The target is a DUF1416 domain-containing protein from Streptosporangiales.

Target sequence: MSQGCGAPAQTVTLPVGVDLSSQAIIQGVVTGTGGTAYARLLDRTGEFAGEVVVSDEGVFRFFAAPGRWTVRIIAAGGVTRDVEVEAKLGEVTQVSIDL

Starting nanobody, numbered sequentially along the chain: QVQLQESGGGLVQPGGSLRLSCAASGSTSSIFLTGWYRQAPGKQREQVATIFSDGITAYADSVKGRFTISRDNAKNTVYLQMNSLKPEDTAVYYCNAHTVVGNRLIPLSWGQGTQVTVSS

Predicted complex (target, then binder):
Amino acid sequence: MSQGCGAPAQTVTLPVGVDLSSQAIIQGVVTGTGGTAYARLLDRTGEFAGEVVVSDEGVFRFFAAPGRWTVRIIAAGGVTRDVEVEAKLGEVTQVSIDL
Amino acid sequence: QVQLQESGGGLVQPGGSLRLSCAASGSTSSIFLTGWYRQAPGKQREQVATIFSDGITAYADSVKGRFTISRDNAKNTVYLQMNSLKPEDTAVYYCNAHTVVGNRLIPLSWGQGTQVTVSS
């Protein structure tokens, strides 16, 4: 049983669909977390869409509908950081976040 | 070029288990993700599970908690462990691989498919 370290522990829901050409991926790397961190996905109205644990390597990844999203990083000590991103069909959008 | 071969399908009773294998050969270092898909007669093909080259996984809601995708890099093989199988899981299961060029997902290969039948 891992206690928040070691292998990445991300849970992602695949959208109902046919193939990856009709989907978008948002991924990124977070540095400077000082411990366990989470990436939260918020839609353009600010509503919660999903959350994953940032991996030990600092990686997070979402499948998202095309359009504008906010990624909120939540780290130890109450640290948060918001970054706006644009998801595009058939593409991987890369985000780098240094806390 | 990447070639994929599925195996491990079969006939199983409800509640049973199967492990599918997707063996990759060729230029496997270019793979960004490998996914399992399934298609039942008269239905659209649907994504079931995906594993990325960095080990991150994703699952369809219908299989979460029952199916597990994993990879053995030494064998260039991706597995789908299917537990608590239901008649609704009956389908041909395919694996597929993609690479990324720039920021675009590019399909590399599909396998031939392996039949899974869940029936009493």
């Amino acid at each position: 049983m891992s206690q928040g370290c070691g292998a990445p522990a991300q849970t992602v829901t695949l959208p109902v669909g046919v193939d990856l050409s009709s989907q978008a991926i948002i991924q990124g790397v977070v540095t400077g977390t000082g411990g366990t961190a989470y990436a939260r996905l918020l839609d353009r109205t600010g509503e919660f869409a999903g959350e994953v644990v940032v991996s030990d390597e600092g990686v997070f990844r979402f499948f998202a509908a095309p359009g504008r999203w906010t990624v909120r990083i939540i780290a130890a000590g109450g640290v948060t950081r918001d970054v706006e991103v644009e998801a595009k069909l058939g593409e991987v959008t890369q985000v780098s976040i240094d806390l | 070029q990447v070639q994929l071969q599925e195996s491990g399908g079969g006939l199983v009773q409800p509640g049973g288990s199967l492990r599918l294998s997707c063996a990759a050969s060729g230029s496997t270092s270019s793979i960004f993700l490998t996914g399992w898909y399934r298609q039942a007669p008269g239905k659209q093909r649907e994504q079931v599970a995906t594993i990325f080259s960095d080990g991150i996984t994703a699952y369809a809601d219908s299989v979460k908690g029952r199916f597990t995708i994993s990879r053995d890099n030494a064998k260039n093989t991706v597995y789908l462990q299917m537990n608590s199988l239901k008649p609704e899981d009956t389908a041909v299961y395919y694996c597929n691989a993609h690479t990324v060029v720039g920021n675009r997902l590019i399909p590399l290969s599909w396998g031939q498919g392996t039949q899974v039948t869940v029936s009493s």

All structures and binding outcomes here are predictions, with no experimental measurements behind them.

## Variant 1: F32Q/D54W

In the binder, Phe32 of CDR1 packed against target Val92, and Asp54 of CDR2 formed a salt bridge with target Arg61. For F32Q/D54W, predicted binding was greatly weakened relative to the starting design. No reliable pose emerged, perhaps because a hydrophobic contact and a charge pair were removed together.

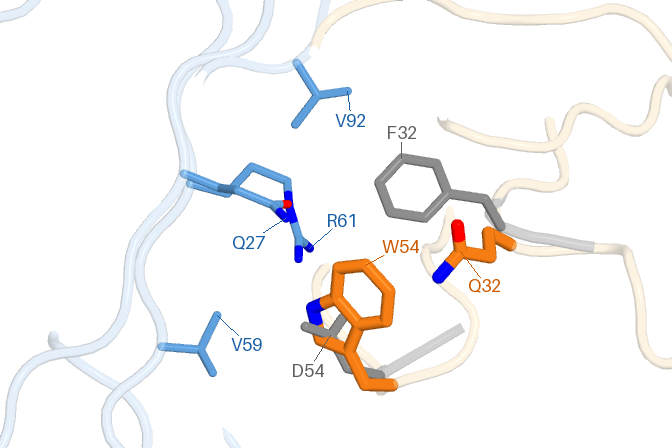
F32Q/D54W laid onto the earlier pose, with old side chains gray, new ones orange, and target Gln27, Val59, Arg61 and Val92 blue. Dashes in these pictures mark polar contacts in a single prediction; a bond that most other predictions lack is treated as absent in the text.

## Variant 2: T50I/R104N

Binder Thr50 (CDR2) grazed target Leu14, while Arg104 (CDR3) paired with target Glu91. With T50I/R104N, the modelled complex was about as stable as before, so the starting design stayed. Ile50 packed against target Leu14 and Leu20, possibly offsetting the lost salt bridge.

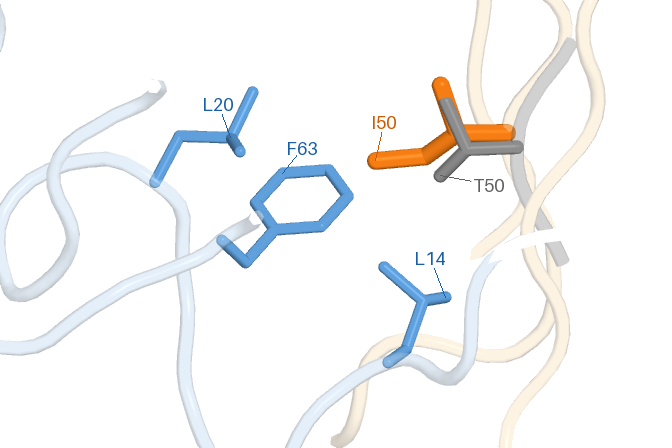
T50I beside target Leu14, Leu20 and Phe63.

## Variant 3: F32V/L105V

Binder Phe32 lay against target Val92, and Leu105 (CDR3) against target Ile25, Gly90 and Val92. After F32V/L105V, the complex was expected to form far less readily. Its pose was uncertain; the shorter valines may have left this hydrophobic patch underfilled.

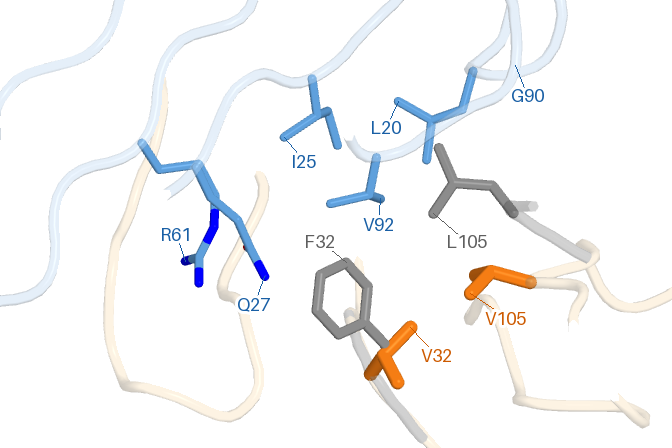
F32V/L105V overlaid on the earlier pose near target Ile25, Gly90 and Val92.

## Variant 4: F52E/T57W/Y59W

In CDR2, Phe52 covered target Ile25, Arg61 and Phe63, Thr57 brushed target Gln10 and Val12, and Tyr59 made backbone hydrogen bonds with target Val12 and Leu14. In the F52E/T57W/Y59W variant, predicted binding was much weaker than in the running best. No dependable pose was found. Burying a charge or crowding the backbone pairing could each explain this.

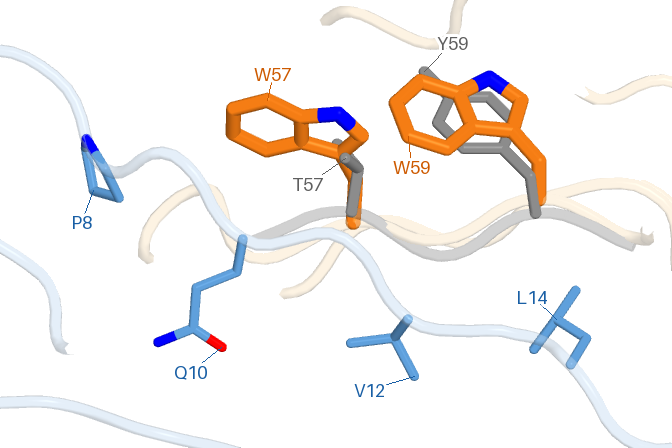
T57W/Y59W overlaid on the earlier pose near target Gln10, Val12 and Leu14.

## Variant 5: F52Q/D54G

Binder Phe52 and Asp54 both engaged target Arg61, through packing and charge respectively. Following F52Q/D54G, computed binding was sharply reduced. The model settled on no clear pose, plausibly because both holds on the arginine were gone.

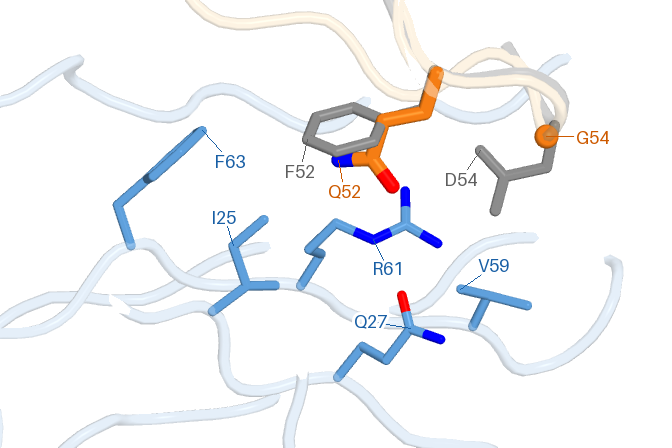
F52Q/D54G overlaid on the earlier pose near target Ile25, Arg61 and Phe63.

## Variant 6: F32W/F52Y

Binder Phe32 touched target Val92, and Phe52 touched target Ile25, Arg61 and Phe63. With F32W/F52Y installed, the nanobody was predicted to be a far inferior binder. Its placement was unreliable although both residues remained aromatic, suggesting that ring size or an added hydroxyl mattered.

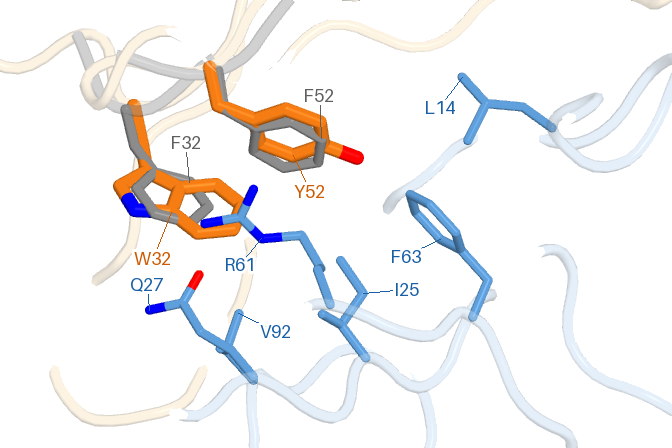
F32W/F52Y beside target Ile25, Arg61, Phe63 and Val92.

## Variant 7: D54E/V100F

Binder Asp54 paired with target Arg61, while Val100 (CDR3) only skimmed target Val92. D54E/V100F greatly weakened predicted binding, leaving no trustworthy pose. The negative charge survived, so glutamate's extra length or phenylalanine's bulk may have been responsible.

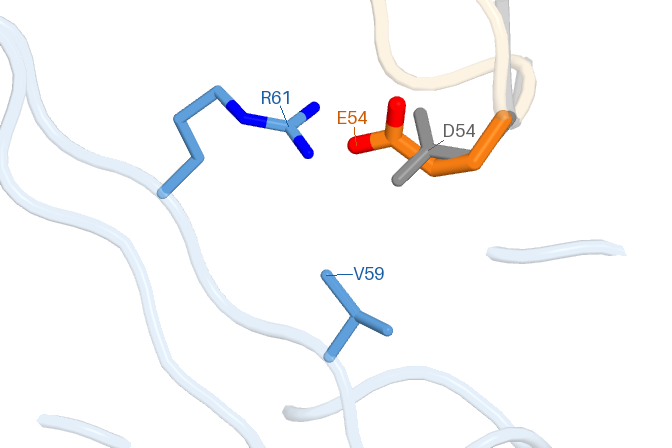
D54E overlaid on the earlier pose near target Val59 and Arg61.

## Variant 8: F32Y/L33S

In CDR1, Phe32 rested on target Val92 and Leu33 on target Leu20. With F32Y/L33S, the modelled complex was more stable, and this became the running best.

Tyr32 kept the Val92 contact, packed against target Gln27, and hydrogen-bonded to Gln27 and Arg61. Ser33 hardly reached Leu20, whose backbone now bonded to the binder's framework Tyr37. Tyrosine probably suited this boundary between hydrophobic and polar surface, though neither mutation was tested alone.

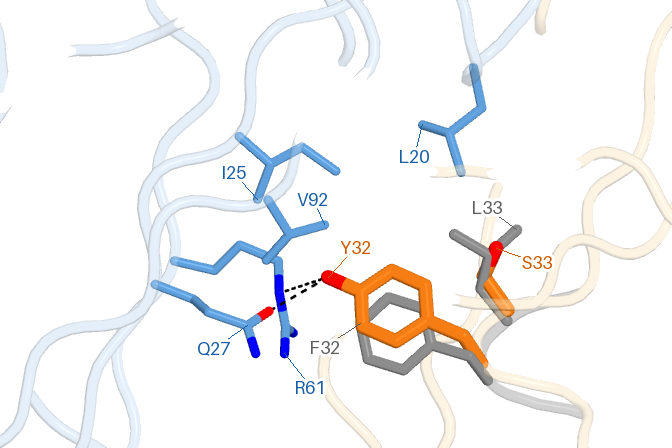
F32Y/L33S beside target Leu20, Gln27, Arg61 and Val92.

## Variant 9: F52I/T57Y/Y59K

Binder Phe52 packed against target Arg61 and Phe63, while Thr57 and Tyr59 contacted target Thr11 and together bonded to the backbone of Val12 and Leu14. After F52I/T57Y/Y59K, the complex was expected to form much less readily. Ile52 retained only Arg61, and Tyr57 and Lys59 lost the backbone bonds, suggesting that CDR2 had peeled away from the target strand.

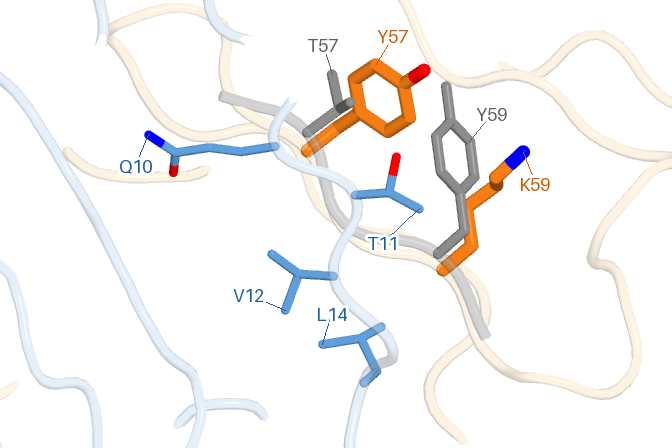
T57Y/Y59K beside target Gln10, Thr11, Val12 and Leu14.

## Variant 10: G55D/T57L

Binder Gly55 (CDR2) had no lasting target contact, while Thr57 hydrogen-bonded to target Thr11 and the Val12 backbone. In the G55D/T57L variant, predicted binding was stronger, and both mutations were carried forward. Leu57 gave up the Thr11 bond but paired with the backbones of both Gln10 and Val12. This longer pairing may have helped; contacts revealed no role for Asp55.

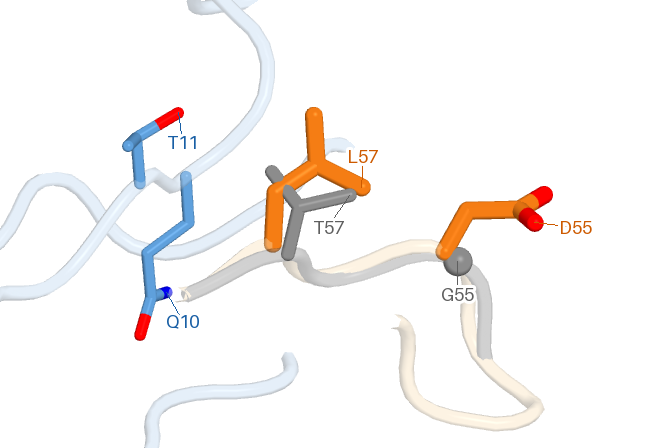
G55D/T57L beside target Gln10 and Thr11.

## Variant 11: F52D/Y59Q/N103M

Binder Phe52 leaned on target Arg61, and Tyr59 ran along target Thr11, Val12 and Leu14. Asn103 (CDR3) touched target Glu91 and bonded to the Val92 backbone. Following F52D/Y59Q/N103M, computed binding was severely reduced, with no credible pose. Losing the Phe52 ring was one possible cause among the three changes.

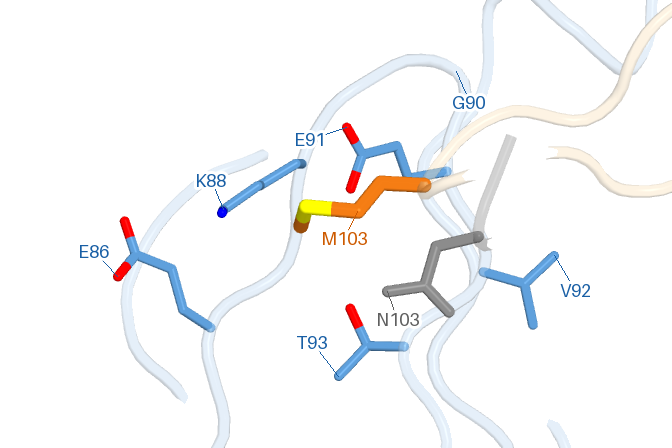
N103M overlaid on the earlier pose near target Gly90, Glu91 and Val92.

## Variant 12: I56L/N103G

Binder Ile56 (CDR2) packed against target Gln10, Val59 and Arg61, and Asn103 against target Glu91. With I56L/N103G installed, the nanobody was predicted to be an inferior binder. Leu56 added target Phe60, while Gly103 kept the backbone bond to Val92 but lost Glu91. That loss, or a more flexible CDR3, may have outweighed the added packing.

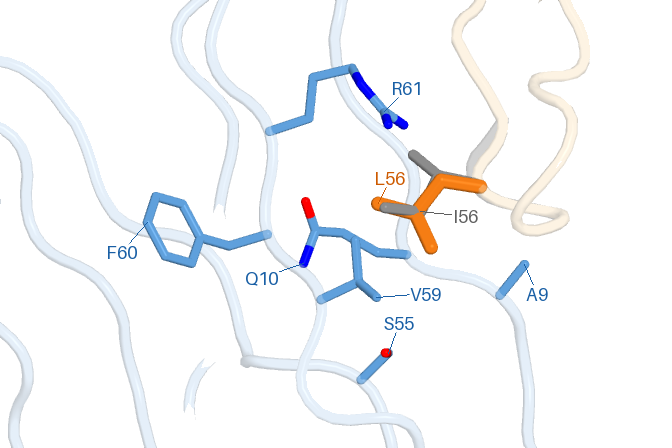
I56L beside target Gln10, Val59, Phe60 and Arg61.

## Variant 13: I56F/Y59Q/L105I

Binder Ile56 touched target Gln10, Val59 and Arg61, and Tyr59 followed the strand around target Val12. Leu105 sat among target Leu20, Ser21, Ile25, Gly90 and Val92. I56F/Y59Q/L105I improved predicted binding and became the running best.

Phe56 exchanged Val59 for target Phe60, and Ile105 added target Glu91. Gln59 preserved the backbone bonds to Val12 and Leu14, so these did not require tyrosine. Binder Tyr32, Leu57 and Val100 also gained packing, suggesting a snugger fit overall.

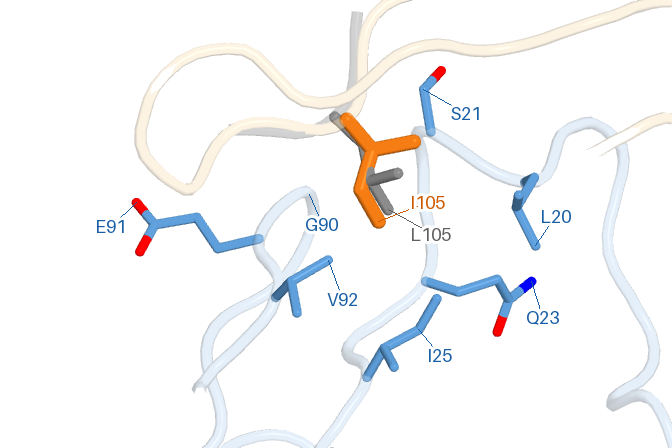
L105I beside target Leu20, Ile25, Gly90, Glu91 and Val92.

## Variant 14: Y32F/L57T/I105L

Binder Tyr32 hydrogen-bonded to target Gln27 and Arg61, Leu57 paired with target Gln10 and Val12, and Ile105 filled the patch around target Ile25. With Y32F/L57T/I105L restoring the starting residues, the modelled complex was less stable. Phe32 lacked the hydroxyl's bonds, Thr57 regained Thr11's hydrogen bond but lost Gln10's, and Leu105 missed Ile25 and Glu91. This supported the three earlier substitutions as a group.

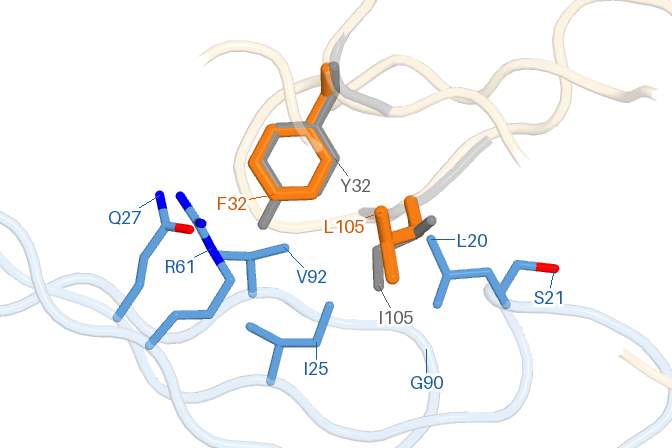
Y32F/I105L beside target Ile25, Gln27, Arg61 and Val92.

## Variant 15: Y32S/D54Q/H98E

Binder Tyr32 and Asp54 both held target Arg61, while His98 (CDR3) hydrogen-bonded to target Asp19 and packed against Leu20 and Ser21. After Y32S/D54Q/H98E, the complex was expected to form far less readily, and its pose was unresolved. Arg61 probably lost both partners, and Glu98 may have repelled Asp19.

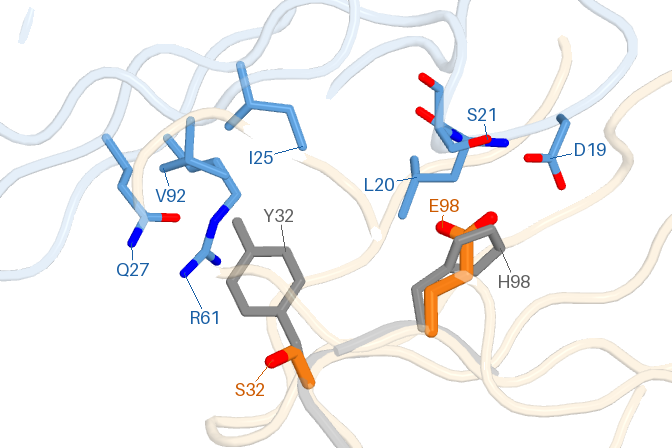
Y32S/H98E overlaid on the earlier pose near target Asp19, Leu20, Gln27 and Arg61.

## Variant 16: F56L/A58Y

Binder Phe56 packed against target Gln10, Phe60 and Arg61, and Ala58 (CDR2) nestled among target Val12, Leu14 and Phe63. In the F56L/A58Y variant, predicted binding was weaker. Leu56 traded Gln10 for Val59, and Tyr58 retained only Phe63. Framework contacts with target Pro15, Gly17 and Val18 also disappeared, as though the larger residue at 58 had wedged the surfaces apart.

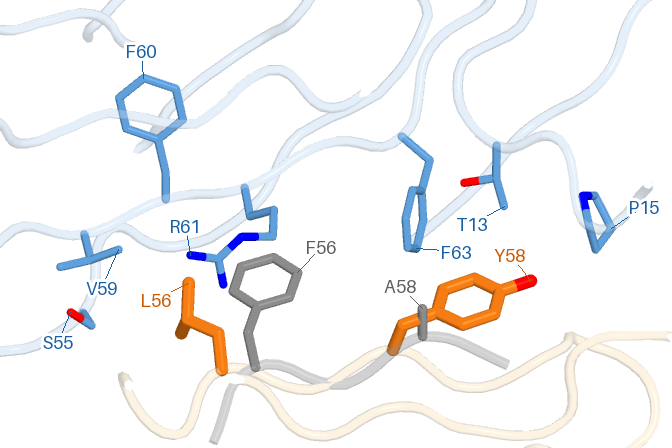
F56L/A58Y beside target Val59, Phe60, Arg61 and Phe63.

## Variant 17: F52Y/N103D

Binder Phe52 covered target Ile25, Arg61 and Phe63, and Asn103 lay against target Glu91. Following F52Y/N103D, computed binding was greatly reduced, with no convincing pose. The hydroxyl may have fitted poorly in a largely hydrophobic site, or Asp103 may have repelled Glu91.

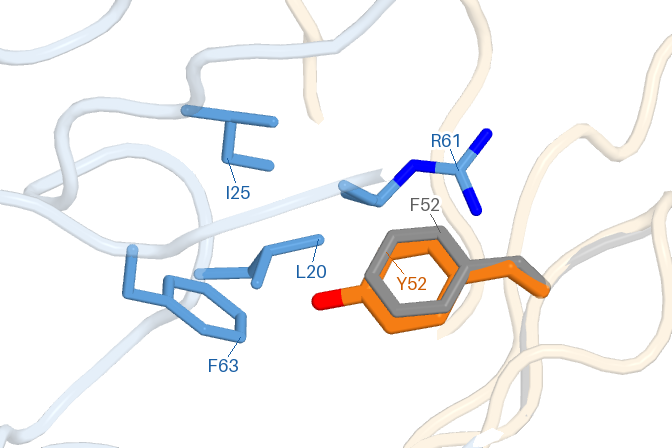
F52Y overlaid on the earlier pose near target Ile25, Arg61 and Phe63.

## What the predictions favor

The best design was variant 13, carrying F32Y/L33S/G55D/I56F/T57L/Y59Q/L105I. It had a confidently modelled interface and was predicted to bind far better than the starting nanobody.

Final sequence: QVQLQESGGGLVQPGGSLRLSCAASGSTSSIYSTGWYRQAPGKQREQVATIFSDDFLAQADSVKGRFTISRDNAKNTVYLQMNSLKPEDTAVYYCNAHTVVGNRIIPLSWGQGTQVTVSS

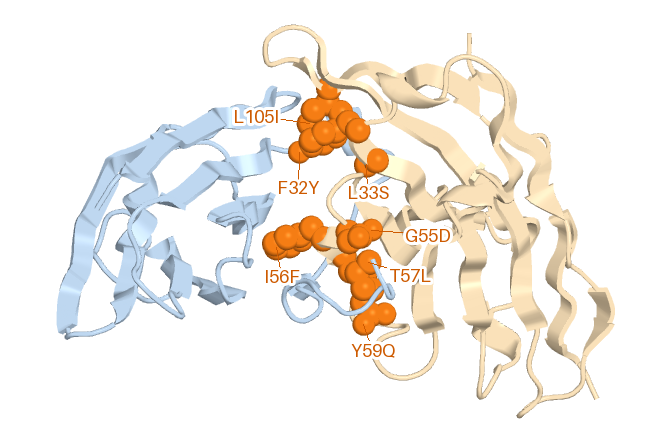
The final complex, with the target pale blue, the binder pale orange, and side chains that differ from the start as orange spheres.

The predictions favored backbone pairing of binder positions 57 and 59 with target Gln10, Val12 and Leu14, supported by leucine and glutamine, with a small alanine between them. Around target Arg61, they favored Phe52 and Phe56 for packing, Asp54 for charge, and Tyr32 for hydrogen bonds to both Arg61 and Gln27.

In CDR3, they favored hydrophobic Ile105 against target Leu20, Ile25 and Val92, Asn103 beside target Glu91, and His98 beside target Asp19. Framework Tyr37, Gln44 and Gln47 completed the interface along target residues 14 to 20.

The changes to avoid were replacing Phe52 or Asp54, putting small residues or tryptophan at 32, placing bulky aromatics at 57 or 58, and bringing acids near target Asp19 or Glu91. Because every variant combined mutations, these preferences remained inferences about individual positions.